How does a protein take hold of a patch made largely of leucines? The site considered here, on a DUF5615 domain-containing protein from Mucilaginibacter, consists of helices and adjoining loops where oily side chains lie among polar and charged ones. A binder has to cover the hydrocarbon closely while leaving the polar groups with water or a hydrogen-bonding partner.

The target sequence is: MKILLDQNISFRVVALLSGLYETIDHVKSLGLTDASDQTIWDYALVNSYTVITFDSDFIDLATLKGTPPKIIWLRFGNSSNLKIANKLLLNADLIRNFITNEDSGIGFLVID

The starting binder, a 121-residue nanobody, is: EVQLVESGGGLVQPGGSLRLSCAASGFTPDFYIDGWFRQAPGQEREFVAAISNYGDATDYSDSAEGRFTISRDNAKNTVYLQMNSLKPEDTGVYFCARMQYSPERGAYEVWGQGTQVTVSS

This is the structural model for those sequences.
């Protein structure tokens, strides 16, 4: 289970969540800073990442192109790194169930 | 049940220093993030600093960065906030908090009762 944080989430959130998920990475550490949404989408597909983002453009891509990759859309607005990390920790079981559920056909999850 | 107890608050002059402690006892979860928050009268509680459970990651609010240092001593199950160059706007009740997760119990927050910090001439 691999998670990729988009650039609209600080890479410091990766460090705060270290050990909660098997793999959590940020676009900055992968050299994808300033990459187009399409490039990040394709990278996530090839490398089996689930993308977490505040950007609704990834939902538009999911609608147009289907799944995978799975998308987790954060709708609670820009927040401190701790608030973002806490939201992801609070929803850890929901997120794990979403990522591992192969039978649903659901390609995105919204976290408010 | 996890309990958090803060200590180290007090009255200090501007430019002074204080060291807050947060002693944790009880259940030790599989994963947690510890933090310090503060609340001035009539204001919402605001983030000050956070530290991962092994101390390898920290984060600070803009107002705290450069002046405050969060640290932990896992042998004592204690988190510290070293506050330097204190200003009157740092006045408030300082709360320790732990956001924690385990497969058995899920995710939830634990809060201490707070310690008063007053910065006044």
């Amino acid at each position: 289970m691999k998670i990729l944080l988009d650039q609209n989430i600080s890479f410091r959130v990766v460090a705060l969540l270290s050990g909660l998920y098997e793999t959590i990475d940020h676009v900055k550490s992968l050299g994808l800073t300033d990459a187009s949404d399409q490039t990040i989408w394709d990278y996530a597909l090839v490398n089996s990442y689930t993308v977490i983002t505040f950007d609704s453009d990834f939902i538009d891509l999911a609608t147009l192109k289907g799944t995978p990759p799975k998308i987790i859309w954060l709708r609670f607005g820009n927040s401190s790194n701790l608030k973002i990390a806490n939201k992801l920790l609070l929803n850890a079981d929901l997120i794990r169930n979403f990522i591992t559920n192969e039978d649903s056909g659901i390609g995105f999850l919204v976290i408010d | 049940e996890v309990q958090l107890v803060e200590s180290g608050g007090g009255l200090v002059q501007p430019g002074g220093s204080l060291r807050l402690s947060c002693a944790a006892s009880g259940f030790t979860p599989d994963f947690y993030i510890d933090g310090w928050f503060r609340q001035a009268p009539g204001q919402e509680r605001e983030f000050v600093a956070a530290i991962s459970n092994y101390g390898d990651a920290t984060d600070y609010s803009d107002s705290a960065e450069g002046r405050f240092t969060i640290s932990r001593d896992n042998a004592k199950n204690t988190v510290y906030l070293q506050m330097n160059s204190l200003k009157p706007e740092d006045t408030g009740v300082y709360f320790c908090a732990r956001m924690q997760y385990s497969p058995e119990r899920g995710a939830y927050e634990v809060w201490g009762q707070g310690t008063q910090v007053t910065v006044s001439s």

Every structure and binding outcome here comes from computational prediction, not from measurement. Residues are numbered sequentially along each chain, not by an antibody scheme.

In the starting model, the binder's F31 and I33, in the CDR1 loop, cover a patch that includes target L16, L17, L20 and L89. Framework residues F37 and F47 join A50 of CDR2 around target L82, and D59 of CDR2 hydrogen-bonds to target N81. CDR3 lies along the target helix running through N86 to R96. Each variant is made from, and compared with, the best design so far, called the reference, and all mutations are in the binder.

## Positions 55 and 108

Would G to R at position 55, together with Y to A at position 108, leave the nanobody binding any differently from the starting design? Yes, it is predicted to bind more strongly, and this variant becomes the reference.

Position 55, in CDR2, has no lasting target contact as either residue. In CDR3, Y108 has none either, while A108 just grazes target L90. Shedding a bulky ring may help the loop settle, but neither mutation can be credited alone.

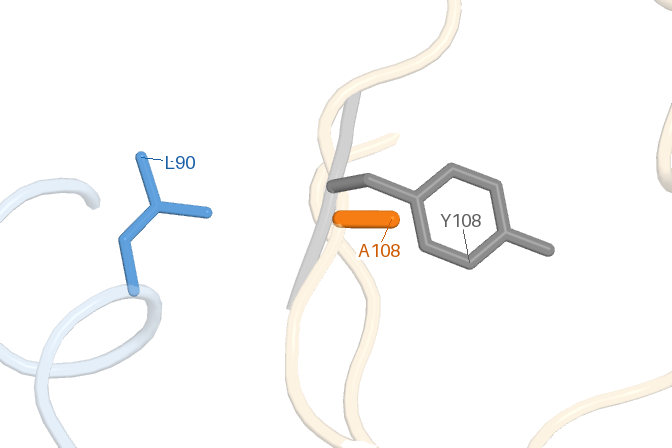
Y to A at position 108 is shown beside target L90, with the old side chain gray, the new one orange and the target blue. In every panel, a dashed line is a polar contact in that particular model; the description keeps to bonds found in a majority of the models.

## Position 50

Is A to Y at position 50 favourable or unfavourable for binding? Strongly unfavourable, by prediction, so alanine stays.

A50 rests against target L82. Tyrosine keeps that contact and reaches target L16, but the binder's I33 loses its own contact with L16. The ring probably crowds a space that is already well filled.

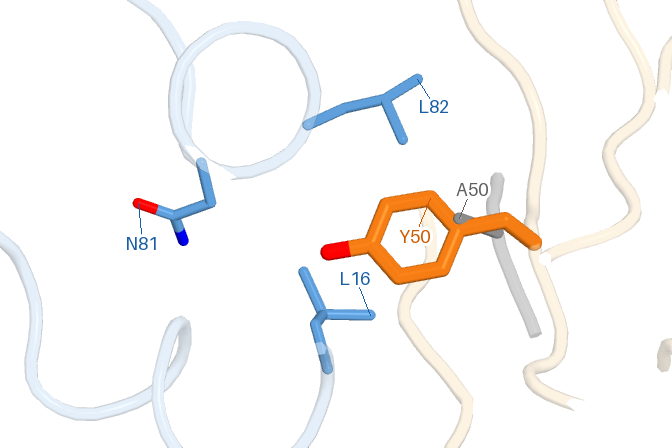
A to Y at position 50 is shown with target L16, N81 and L82.

## Position 100

If the variant with Q to F at position 100 were made, would it lose grip on the target? No, its grip is expected to tighten, and F100 joins the reference.

Both side chains only brush target L89, so the contacts do not explain the gain. One possibility is that phenylalanine steadies CDR3 between the binder's M99 and Y101, which both lie against the target.

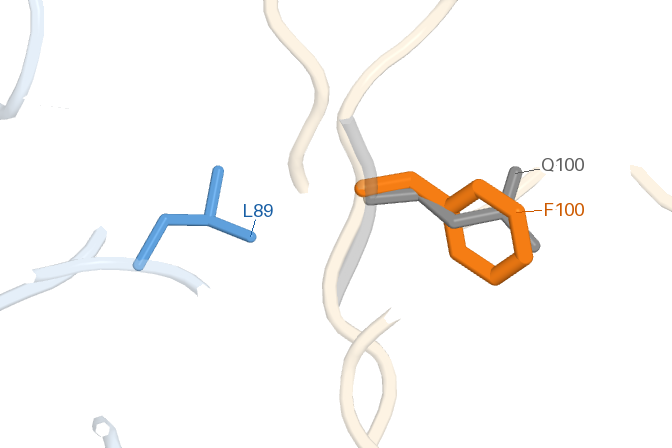
Q to F at position 100 is shown beside target L89.

## Positions 59 and 101

Do D to E at position 59 and Y to L at position 101 leave binding better or worse than in the reference? Far worse in the prediction, and neither is kept.

E59 retains the hydrogen bond to target N81 and adds contact with L16. Y101 spans target L20, L89, A92, D93 and R96, hydrogen-bonding to the last two, whereas leucine reaches only L89 and A92. The binder's I33, M99 and A107 also lose contacts. Losing tyrosine's reach and polar tip is a plausible cause, though the mutations are not separated.

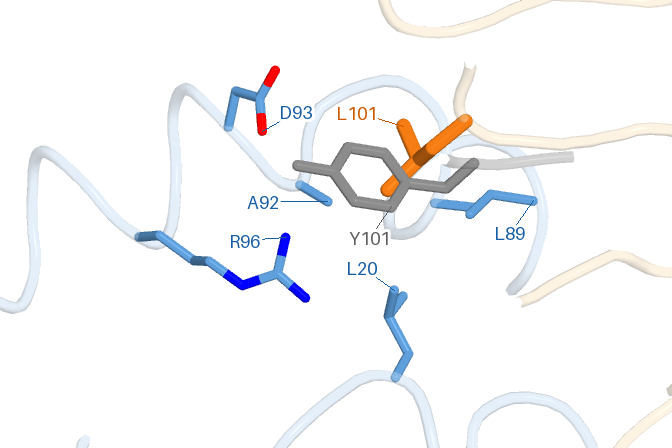
Y to L at position 101 is shown with target L20, L89, A92, D93 and R96.

## Position 108

Would the nanobody bind better or worse after A to Q at position 108? Much worse, according to the model, so A108 remains.

Glutamine, like alanine, only skims target L90, so the contacts offer no explanation. Together with the earlier replacement of tyrosine, the result suggests that this part of CDR3 prefers a small side chain.

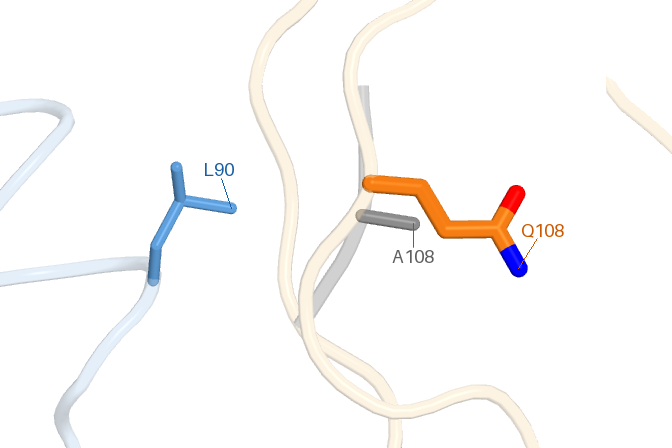
A to Q at position 108 is shown beside target L90.

## Positions 31 and 100

Would F to I at position 31, with F to Q at position 100, make any difference to binding? Yes, predicted binding is far weaker, and the reference keeps both phenylalanines.

F31 lies against target L17, G19, L20 and L89, and the smaller isoleucine no longer reaches L17. Position 100 still only brushes target L89. Elsewhere, the binder's M99 and A107 lose leucine contacts, and its E109 loses a hydrogen bond to target N86. Restoring Q100 undoes an earlier gain, so the cost of I31 itself is uncertain.

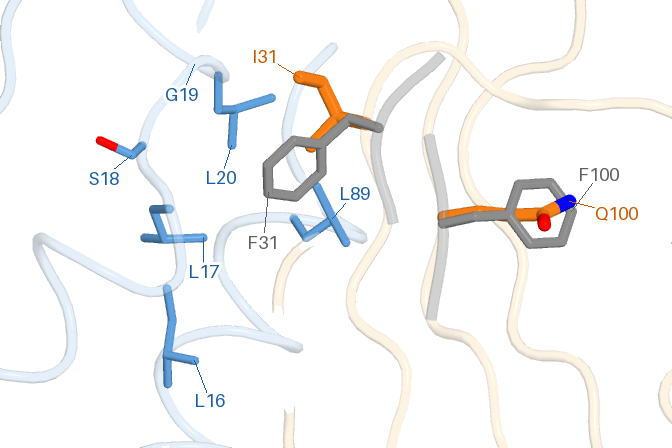
F to I at position 31 and F to Q at position 100 are shown with target L16 through L20 and L89.

## Position 54

Is Y to K at position 54 favourable or unfavourable? Neither; it looks neutral in the model, and the reference is unchanged.

Y54, in CDR2, leans on the target loop at S18 and G19, while lysine keeps only G19. That so different a side chain does as well suggests that the ring contributes little here.

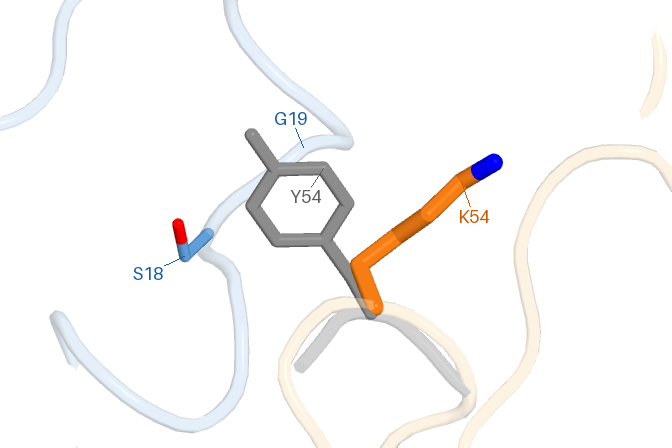
Y to K at position 54 is shown with target S18 and G19.

## Positions 33 and 101

Would a variant with I to R at position 33 and Y to E at position 101 lose grip on the target? Yes, its predicted grip loosens greatly, and it is set aside.

In the reference, I33 touches target L16 and L89, and Y101 bridges target L20 and the helix bearing D93. The variant cannot be placed reliably, so its contacts are unknown. Charges are costly to bury among leucines, and glutamate might also repel target D93, but both explanations are inferences.

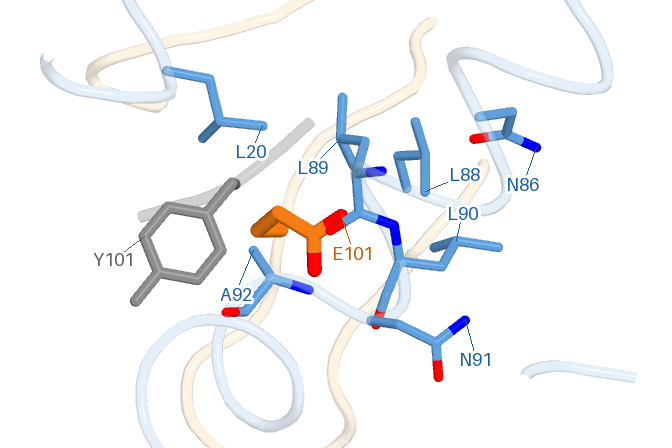
Y to E at position 101 is laid onto the earlier design's pose, with target residues including L20, L89 and A92.

## Position 54 with histidine

Does Y to H at position 54 leave binding better or worse than in the reference? Neither; computed binding is about equal, so tyrosine stays.

Histidine keeps the contacts with target S18 and G19 and adds a hydrogen bond to S18. Such a bond may merely replace one made with water, leaving no net benefit.

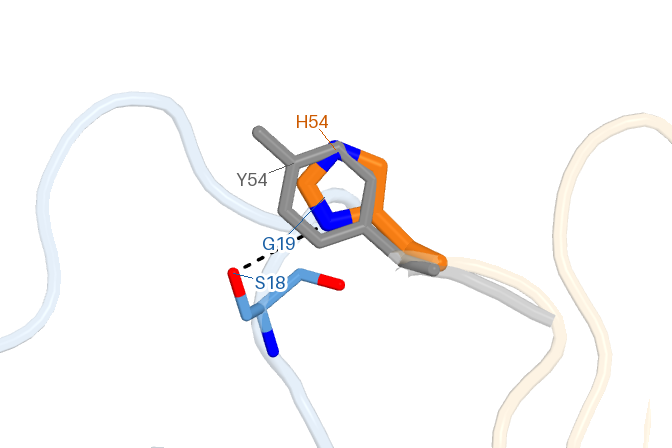
Y to H at position 54 is shown with target S18 and G19.

## Position 52

Would the nanobody bind better or worse after S to R at position 52? Worse, the prediction says, and serine is retained.

S52, in CDR2, sits against target L16. Arginine keeps that contact and hydrogen-bonds to the backbone of target L16 and S18. However, the binder's I33 and A107 come away from target L89, and its Y54 from target G19. Making room for the long side chain seems to cost more than the new bonds return.

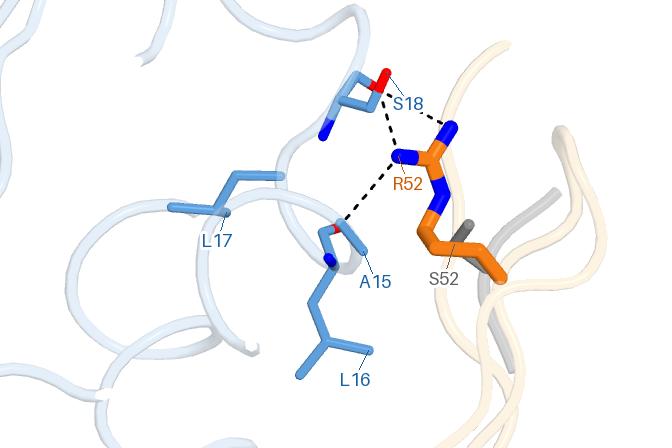
S to R at position 52 is shown with target A15, L16, L17 and S18.

## Positions 33 and 106

Would I to V at position 33, with G to R at position 106, change how strongly the nanobody binds? Yes, it is predicted to bind far more weakly, and both mutations are dropped.

The shorter valine touches target L82 in place of L16 and L89. In CDR3, G106 hardly meets target D93, whereas arginine forms a salt bridge with it. Poorer cover of the leucines, the loss of a flexible glycine, or both may outweigh that ion pair.

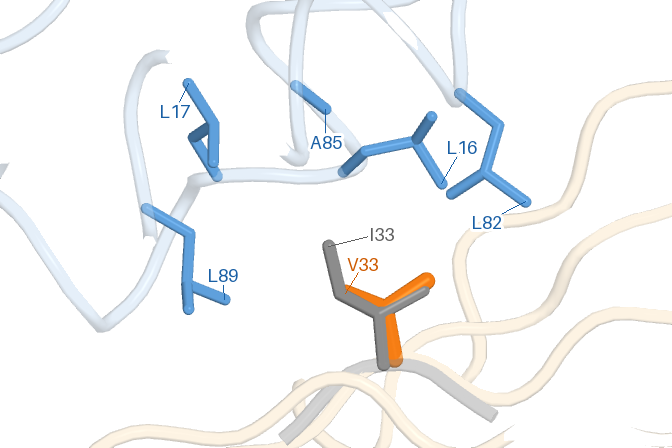
I to V at position 33 is shown with target L16, L17, L82, A85 and L89.

## Position 107

Is A to G at position 107 favourable or unfavourable for binding? Favourable, as modelled, and G107 enters the reference.

Alanine presses against target L89 and L90, while glycine only grazes them, so direct contact does not account for the gain. Glycine allows backbone angles that other residues resist, which may let CDR3 lie more comfortably along the helix.

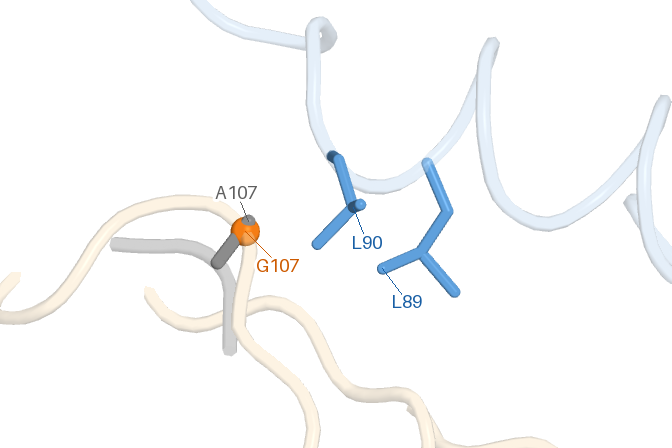
A to G at position 107 is shown with target L89 and L90.

## Positions 31 and 106

If F to M at position 31 were combined with G to R at position 106, would the nanobody lose grip? Yes, its grip is expected to loosen sharply, so the reference stands.

Methionine gives up the ring's broad contact with target L17, G19, L20 and L89, and merely brushes S18 and L89. This time R106, like glycine, scarcely reaches target D93. The binder's Y101 also loses its hydrogen bond and packing with target R96. Both variants containing R106 fare badly, but each also alters a hydrophobic CDR1 residue, so the blame cannot be divided.

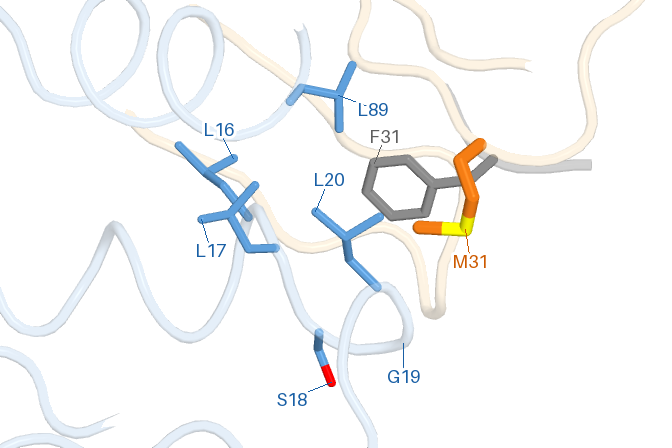
F to M at position 31 is shown with target L16 through L20 and L89.

## Position 59

Does D to Y at position 59 leave binding better or worse than in the reference? Far worse, by computation, and aspartate stays.

Tyrosine still touches and hydrogen-bonds to target N81, and it adds contact with target R12, so no lost contact explains the drop. The ring may be too bulky, or aspartate's negative charge may be useful near that arginine.

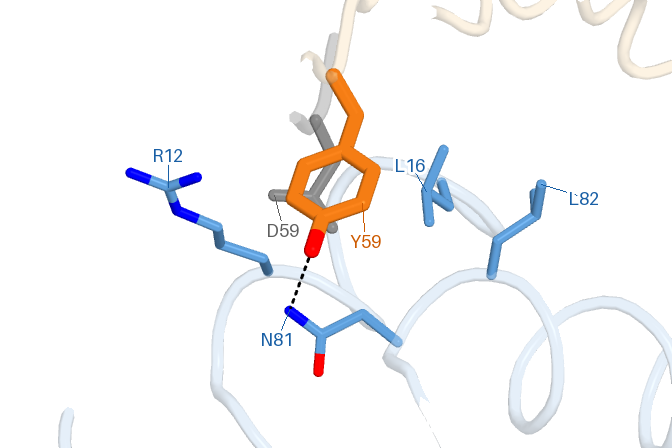
D to Y at position 59 is shown with target R12, L16, N81 and L82.

## Position 54 with phenylalanine

Would the nanobody bind better or worse after Y to F at position 54? Neither; predicted binding is similar, and the mutation is not carried forward.

Both rings rest on target S18 and G19. They differ only by tyrosine's hydroxyl, which therefore appears dispensable.

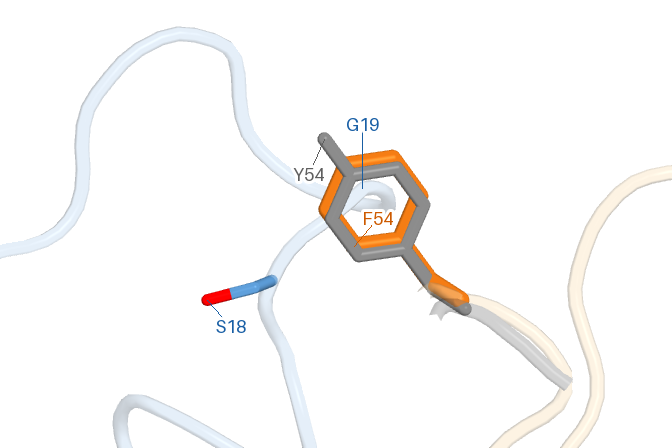
Y to F at position 54 is shown with target S18 and G19.

## Position 58

Would T to I at position 58 leave the nanobody binding any differently from the reference? No, the model shows essentially no difference, and threonine remains.

Either side chain at this CDR2 position makes only glancing contact with target R12. Extra hydrocarbon presumably gains little without a nonpolar surface to cover.

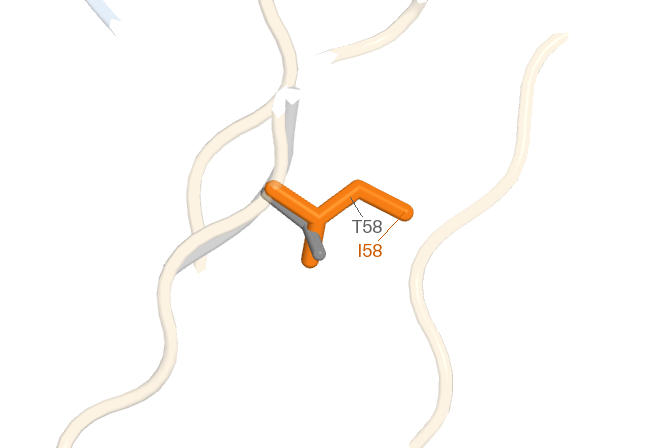
T to I at position 58 is shown, with no target residue close enough to be drawn.

## Position 52 with lysine

Is S to K at position 52 favourable or unfavourable? It is predicted to be very unfavourable, so the reference keeps serine.

In the current reference, S52 lightly touches target A15 and L16. The lysine variant has no dependable pose from which to read contacts. Taken with the arginine result, it suggests that a long, positively charged side chain fits poorly beside this nonpolar stretch.

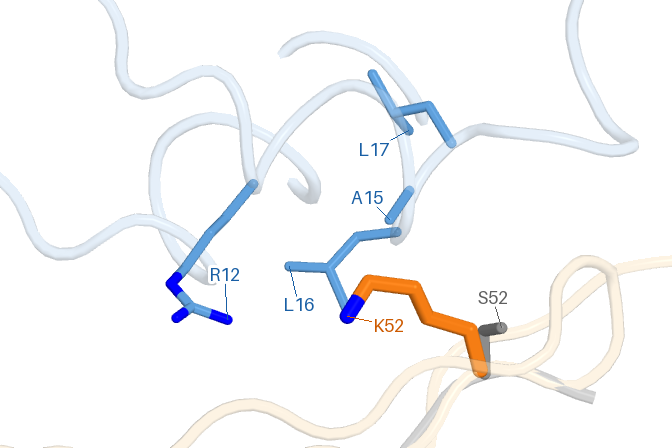
S to K at position 52 is laid onto the earlier design's pose, with target R12, A15, L16 and L17.

## Position 50 with isoleucine

If the variant with A to I at position 50 were made, would it lose grip? Yes, its modelled grip loosens, and alanine is kept.

Isoleucine adds target L16 to the existing contact with L82, but the binder's D59 no longer packs against target N81, nor its M99 against L82. The penalty is smaller than with tyrosine, as would be expected if space here is tight.

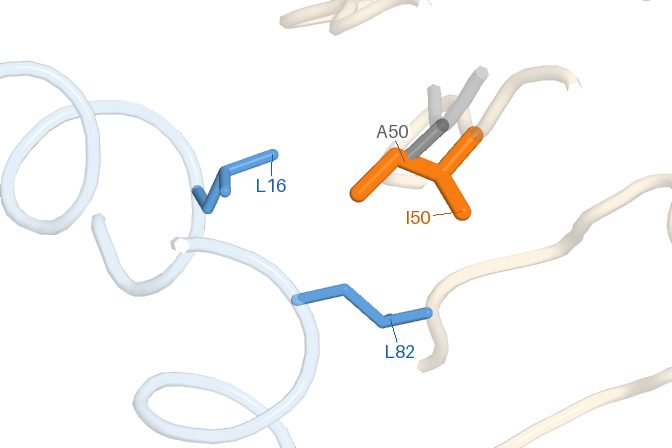
A to I at position 50 is shown with target L16 and L82.

## Position 54 with glutamine

Does Y to Q at position 54 leave binding better or worse than in the reference? Neither; predicted binding looks about equal, and Y54 stays.

Glutamine holds on to target S18 and lets go of G19, the reverse of lysine. Apparently neither contact is essential by itself.

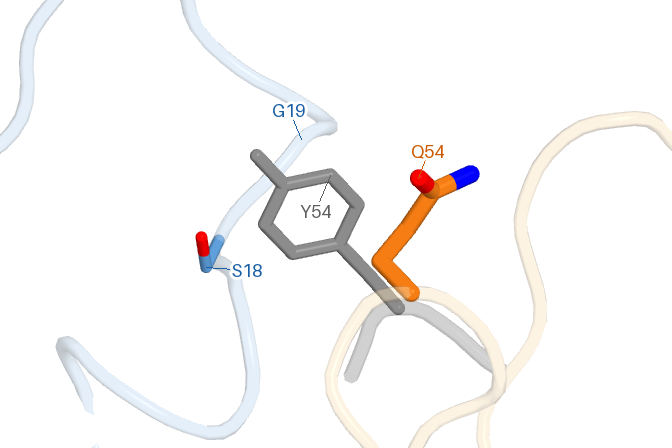
Y to Q at position 54 is shown with target S18 and G19.

## What this target wants

The best design overall carries G to R at position 55, Q to F at position 100, A to G at position 107 and Y to A at position 108. It is predicted to bind far better than the starting nanobody, and its interface is modelled with confidence.

Its sequence is: EVQLVESGGGLVQPGGSLRLSCAASGFTPDFYIDGWFRQAPGQEREFVAAISNYRDATDYSDSAEGRFTISRDNAKNTVYLQMNSLKPEDTGVYFCARMFYSPERGGAEVWGQGTQVTVSS

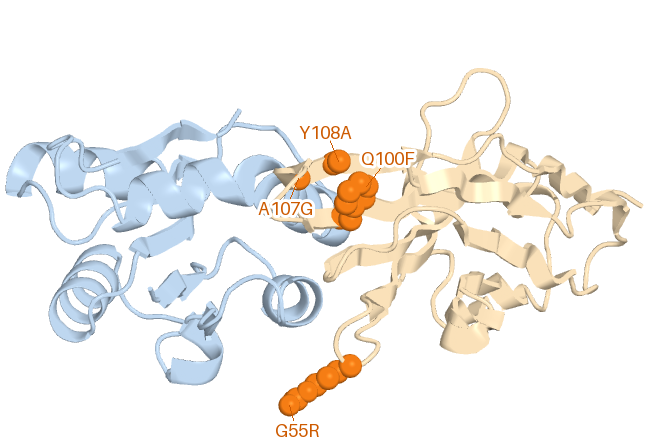
The whole final complex is shown with the target pale blue, the binder pale orange and the side chains that differ from the start as orange spheres.

The predictions favour keeping a hydrophobic core: the binder's F31 and I33 over the target leucines around L89, and its F37, F47, A50 and M99 around target L82. Binder Y101 combines a broad ring with hydrogen bonds to target D93 and R96, and binder D59 offers a short polar partner to target N81. The case for F31, I33 and Y101 rests on paired mutations, and that for F37, F47 and M99 on modelled contacts alone.

Around that core, the predictions favour phenylalanine at binder position 100, glycine at 107 and alanine at 108, perhaps because they shape CDR3, since they hardly touch the target. Position 54 accepts varied side chains, and position 58 takes threonine or isoleucine.

They argue against bulk at binder positions 50 and 59, long positive side chains at 52, and charges placed together at 33 and 101. At this site, a new hydrogen bond, salt bridge or hydrophobic contact is not expected to pay if it comes at the expense of the packing already in place.